The starting design was a 122-residue nanobody modelled against the R3H domain of Candida albicans protein SQS1. Its CDR3 lay along the target's strands, CDR2 reached from the strands to a helix, and CDR1 and part of the framework met target loops. Every structure and binding outcome described here was computed, not measured.

Target sequence: SLHIKDIKSEFDQLLKDESRQSMSFPTLDTHGHKTIKNLADCYHMSVIKSGKQGIRKYLKIVKNK

Starting binder sequence: EVQLVESGGGLVQPGGSLRLSCAASGFTFSHYRMSWVRQAPGKGLEWVADIYSFLGTPYYVDSVKGRFTISRDNAKKSLYLQMNSLRAEDTAVYYCARENNGVYSEEEYDHRGQGTLVTVSS

The two are predicted to dock like this:
């Protein structure tokens, strides 16, 4: 189970980590998806749906530019 | 330099068990989604399982659910795959793979090890 502070911590770590341009989350329920989208907007990052349809989907959070 | 070294493969009869290990070095292991992927003879790569550092629930391809368990130990920088109730169709080279840390592309992984062979045969 993901809590908003656990998700925010992952965004903080990505923001500070020059070696990474992106990170991933599993596809979540509607509430989790909205939380990730809202945090990505706050951190000026993009959310991309990725993975193979019908097998595994995940969300990719990408630093803009 | 990023290194991933798989071990634990071998020959096993149907219904048997194996435990695969992957030793990681050269990167902050706890920052990455880690995966097991496999390649059967003459076939392409197949995703088997994912595990996130911050998430307790791992994810599996349907064909291995209930039989395989992915786990990780961030302190030891290690990834594991416990494989039970093995079947002939599980025969493959198994790779430990790190998620791509760049911009999205068809390349889901930017590093994998050399693999460890699992053969399930009567």
């Amino acid at each position: 189970s993901l809590h908003i502070k656990d998700i925010k911590s992952e965004f903080d770590q990505l923001l500070k980590d020059e070696s990474r341009q992106s990170m991933s989350f599993p596809t979540l329920d509607t509430h989790g998806h909205k939380t990730i989208k809202n945090l990505a907007d706050c951190y000026h990052m993009s959310v991309i749906k990725s993975g193979k349809q019908g097998i595994r989907k995940y969300l990719k959070i990408v630093k803009n530019k | 330099e990023v290194q991933l070294v798989e071990s634990g493969g071998g020959l096993v009869q149907p219904g048997g068990s194996l435990r695969l290990s992957c030793a990681a070095s050269g990167f902050t292991f706890s920052h990455y989604r880690m995966s097991w992927v496999r390649q059967a003879p003459g076939k392409g790569l197949e995703w088997v399982a994912d595990i996130y550092s911050f998430l307790g629930t791992p994810y599996y391809v349907d064909s291995v659910k209930g039989r395989f368990t992915i786990s990780r130990d961030n302190a030891k920088k290690s990834l594991y795959l416990q494989m039970n109730s093995l079947r002939a169709e599980d025969t493959a080279v198994y790779y430990c793979a790190r998620e791509n840390n760049g911009v999205y592309s068809e390349e889901e992984y930017d590093h994998r090890g050399q693999g460890t062979l699992v053969t399930v045969s009567s």

Numbering runs sequentially along each chain and follows no antibody scheme. At the outset, binder Tyr52 and Phe54 sat against target Phe25 and nearby residues, while binder Asp50 and Glu108 formed salt bridges with target Arg56. Each step was made on the running best and compared with it.

The thing to know about the first step, N101H, is that it weakened the predicted interaction. In CDR3, histidine kept asparagine's backbone hydrogen bonds to target Gln21 and Ser22 and added contact with that serine. However, binder His31 and Tyr32 both lost interactions with target Arg20, so the larger ring may have disturbed its surroundings. The starting design stayed in place.

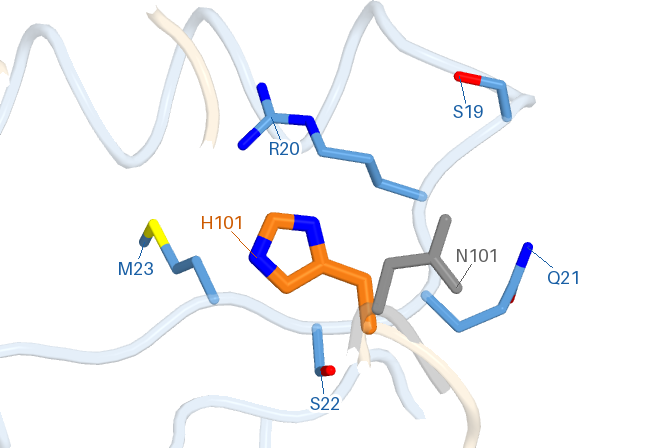
N101H beside target Ser19 through Met23, with the old side chain gray, the new one orange and target residues blue. Dashes in these pictures mark polar contacts in a single prediction; a bond that most other predictions lack is treated as absent in the text.

F54Y/T57E/N101D appeared to improve predicted binding slightly and became the running best. In CDR2, Tyr54 exchanged contact with target Leu2 for a broader patch that added Asp6, Ile7, Pro26 and Leu28, while binder Glu57 only grazed target Pro26. Binder Asp101 hydrogen-bonded to target Gln21 and Ser22 and placed a negative charge beside target Arg20. Either the packing or the charge could have helped, but the changes came together.

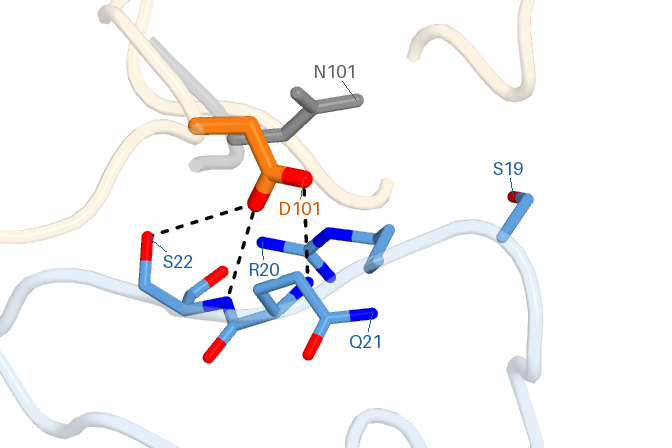
N101D with target Ser19, Arg20, Gln21 and Ser22.

When Y54W/L55Y was applied, predicted binding fell sharply, and the pair was dropped. Binder Trp54 reached target Leu2 and Met23 but gave up Asp6, Ile7 and Leu28. Binder position 55 also left target Asp6, settling against Leu2 and Pro26. The adjacent bulky rings perhaps fitted poorly against the helix.

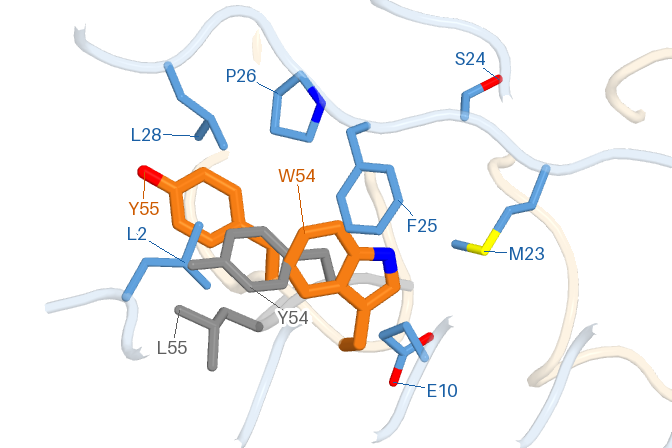
Y54W/L55Y among target Leu2, Glu10, Met23, Phe25 and Pro26.

With L55R, modelled binding improved, and the change was carried forward. Leucine at this CDR2 position had simply rested against target Asp6. Arginine formed a salt bridge with that aspartate and a hydrogen bond to target His3. Since the change stood alone, the gain can be assigned to it, most plausibly because an acidic spot on the helix now had a positive partner.

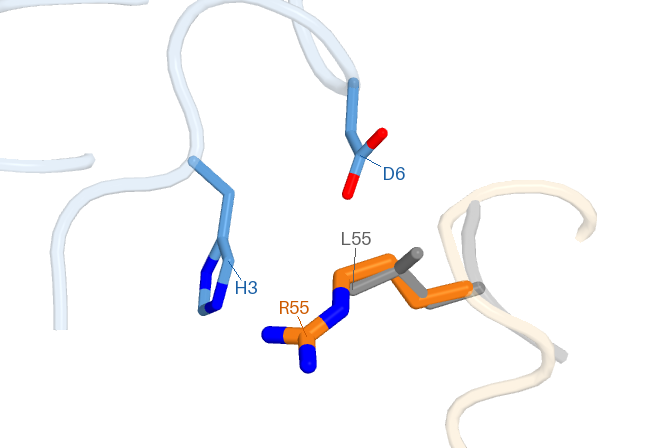
L55R with target His3 and Asp6.

The next step modelled V103T, which appeared to leave binding about the same and was not kept. Valine in CDR3 had touched target Gln21 and Val62, whereas the similarly sized but more polar threonine retained only Gln21. Hydrogen bonds came and went elsewhere, possibly balancing out.

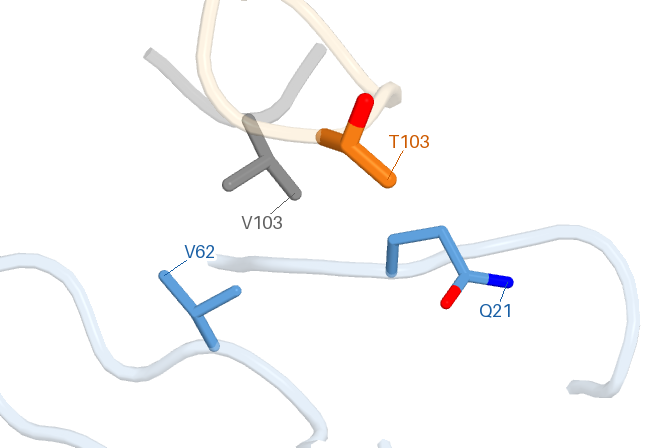
V103T with target Gln21 and Val62.

S35D/Y54F/Y109E gave a design predicted to bind far more poorly than the running best, so it was set aside. Binder Phe54 preserved the tyrosine's packing, though not its backbone hydrogen bond to target Glu10. The hydrogen bond from CDR3 Tyr109 to target Arg56 disappeared, and neither Glu109 nor Asp35 in the binder found a lasting partner. Adding unpaired acids near the binder's existing Asp50 and Glu108 may have been costly.

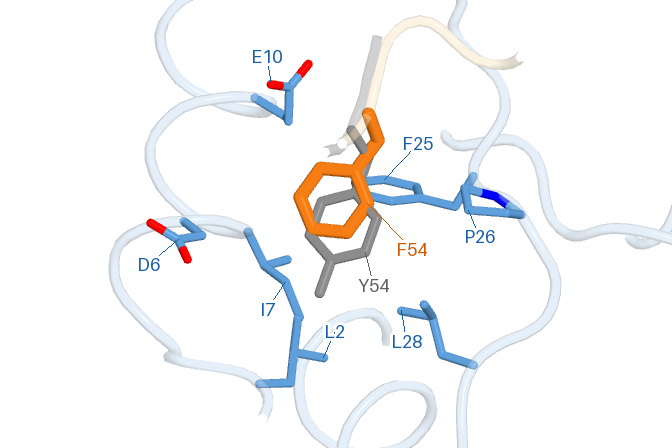
Y54F among target Leu2, Asp6, Ile7, Glu10, Phe25, Pro26 and Leu28.

The thing to know about R33M is that it left the predicted interaction essentially alone. Arg33 in CDR1 had hydrogen-bonded to target Ser24 and Tyr58, but lay near the similarly charged target Arg56. Methionine kept only the packing against Ser24. Relief from repulsion may have offset the lost bonds, and the running best retained arginine.

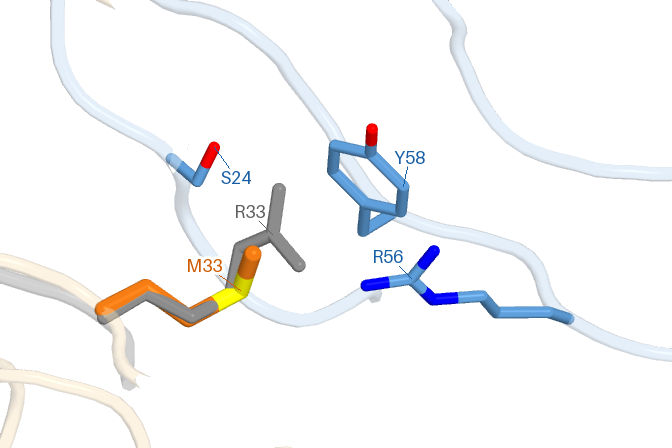
R33M with target Ser24, Arg56 and Tyr58.

S53T/V103P appeared to improve computed binding, and both changes were adopted. Thr53 in CDR2 hydrogen-bonded to target Glu10 just as serine had, while Pro103 in CDR3 held on to target Val62 and released Gln21. Elsewhere, binder His31 gained a hydrogen bond to target Asp17. The local contacts do not readily explain the gain, although a branched threonine and a rigid proline might have steadied their loops.

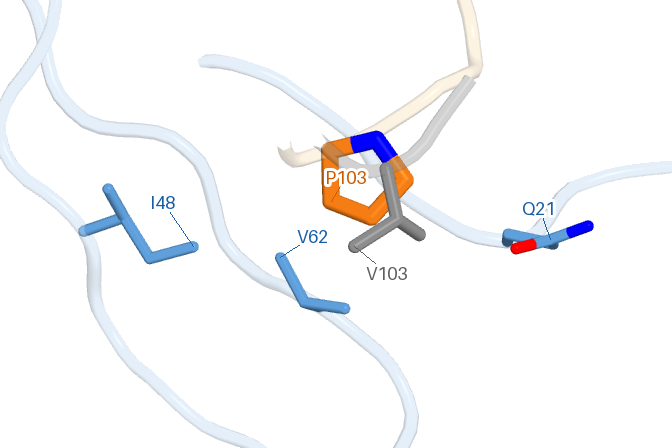
V103P with target Gln21, Ile48 and Val62.

Once Y32Q/D50W was applied, expected binding dropped steeply, and the design was discarded. The binder could no longer be placed reliably, so only the old contacts offered clues. Tyr32 in CDR1 had leaned on target Arg20, and Asp50 in CDR2 had paired with target Arg56. Replacing a small salt-bridging acid with tryptophan was a plausible cause, though not separable from the loss of the tyrosine.

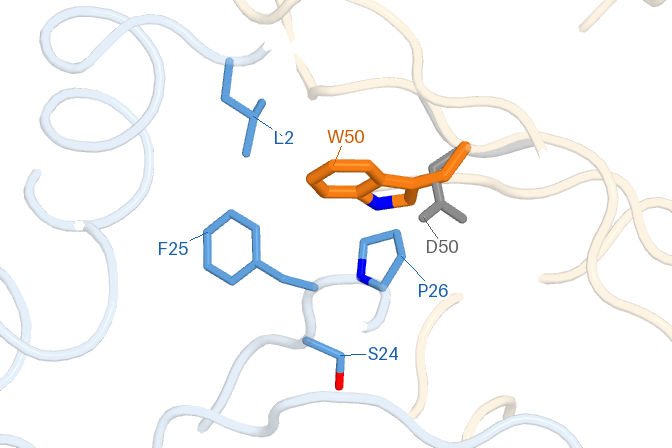
D50W, with the old binder laid onto the new pose, near target Leu2, Ser24, Phe25 and Pro26.

With Y52W, predicted binding held roughly steady. Either ring at this CDR2 position lay against target Ser24, Phe25, Pro26 and Tyr58. The surface seemed to accommodate a larger aromatic without rewarding it, and tyrosine stayed.

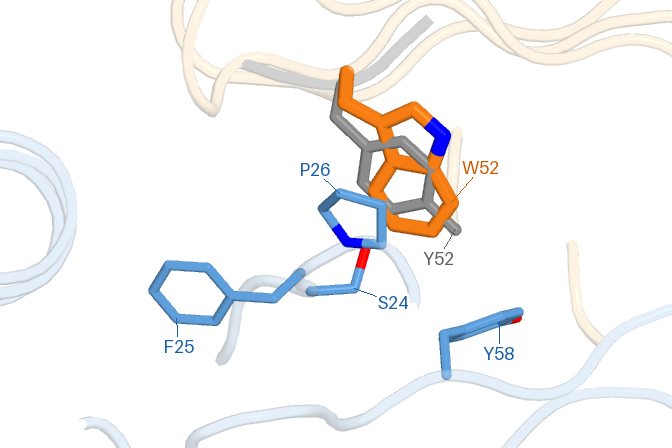
Y52W with target Ser24, Phe25, Pro26 and Tyr58.

What was modelled next was Y54F/P103V/Y104D, which appeared to have little effect on binding and was not taken forward. Binder Phe54 covered the same patch as tyrosine, losing a hydrogen bond to target His3 but gaining a backbone one to Glu10. Binder Val103 still met target Val62, while binder position 104 lost touch with target Ile48. Unless the effects cancelled, none of the replaced side chains was essential. This also suggested that Y54F was not the main problem in S35D/Y54F/Y109E.

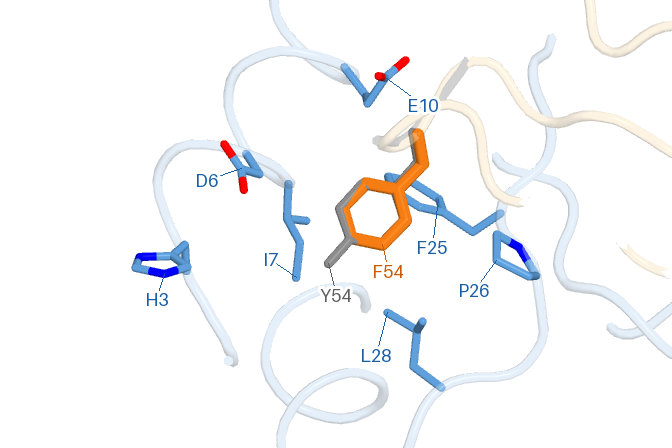
Y54F among target His3, Asp6, Ile7, Glu10, Phe25, Pro26 and Leu28.

R33E/R55Y/E99Y made for a much poorer predicted binder than the running best and was rejected. No dependable binding arrangement emerged. The changes removed the side chains behind the salt bridges from binder Arg55 to target Asp6 and from CDR3 Glu99 to target Arg20 and Lys60, and they reversed the charge at binder position 33. Disrupted charge pairing was a likely explanation, with no single change identifiable as the cause.

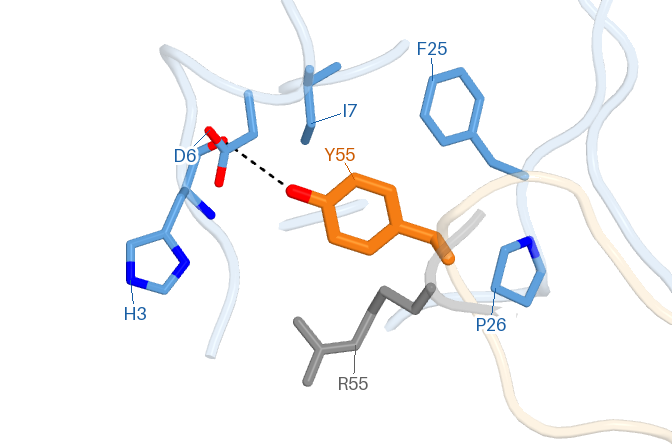
R55Y, with the old binder superimposed on the new pose, near target His3, Asp6, Ile7, Phe25 and Pro26.

The thing to know about Y32E/E108M is that it greatly weakened the predicted interaction. The binder's placement was again uncertain. Glu108 in CDR3 had formed a salt bridge with target Arg56 and a hydrogen bond with target Tyr58, roles for which methionine is ill suited. The ring of binder Tyr32 was also gone from beside target Arg20. Either loss might have mattered, and neither change was kept.

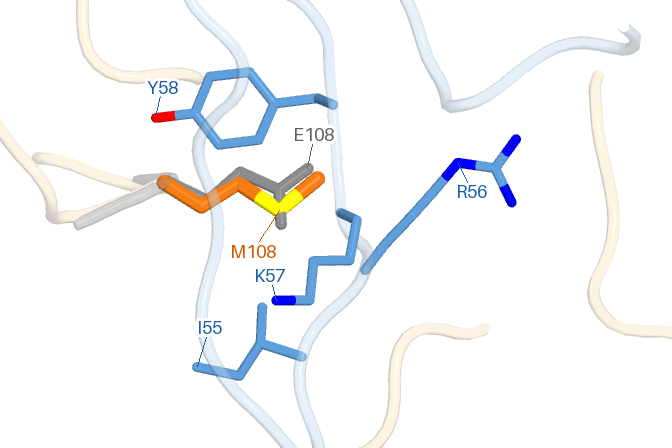
E108M, with the old binder overlaid on the new pose, near target Ile55, Arg56, Lys57 and Tyr58.

H31L/E99Q appeared to impair modelled binding severely and was not retained. Leu31 in CDR1 stayed by target Arg20 but lost histidine's contacts with target Gln13 and Asp17. Binder Gln99 still hydrogen-bonded to target Ser24, yet as a neutral amide it could not form salt bridges with target Arg20 and Lys60. Binder Arg33 also lost its hydrogen bonds. Together, these polar losses probably accounted for the decline.

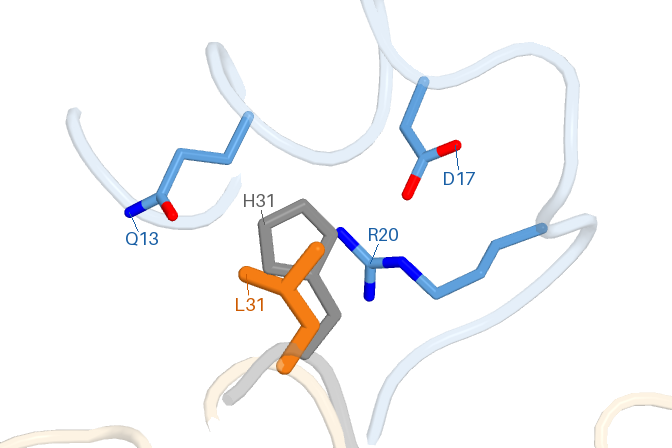
H31L with target Gln13, Asp17 and Arg20.

The best design overall therefore carried S53T/F54Y/L55R/T57E/N101D/V103P. It was predicted to bind far better than the start, and its interface was modelled with confidence.

Final binder sequence: EVQLVESGGGLVQPGGSLRLSCAASGFTFSHYRMSWVRQAPGKGLEWVADIYTYRGEPYYVDSVKGRFTISRDNAKKSLYLQMNSLRAEDTAVYYCARENDGPYSEEEYDHRGQGTLVTVSS

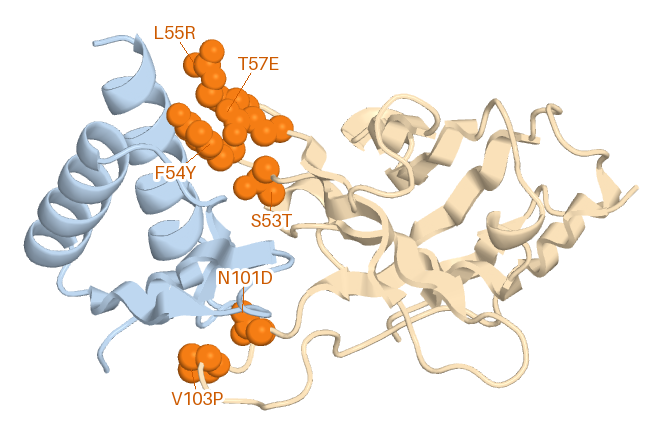
The whole final complex, with the target pale blue, the binder pale orange and side chains that differ from the start as orange spheres.

For this target, the predictions favored an aromatic center surrounded by matched charges. Binder position 52 suited tyrosine or tryptophan over target Ser24 to Pro26, and binder position 54 suited tyrosine, or apparently phenylalanine, against target Ile7, Phe25 and Leu28. The clearest individual gain came from arginine at binder position 55, facing target Asp6. Acids at binder positions 50 and 108 paired with target Arg56, and those at 99 and 101 with target Arg20, with binder Glu99 also reaching target Lys60. Binder His31, Tyr32 and Tyr109 supported these contacts, while Thr53 and Pro103 were favored as a pair.

The predictions argued against histidine at binder position 101. On the evidence of combined changes only, they also disfavored enlarging both 54 and 55 into bulkier aromatics, replacing binder His31, Tyr32 or Tyr109, and removing the acids at 50, 99 or 108 that faced the target's basic residues.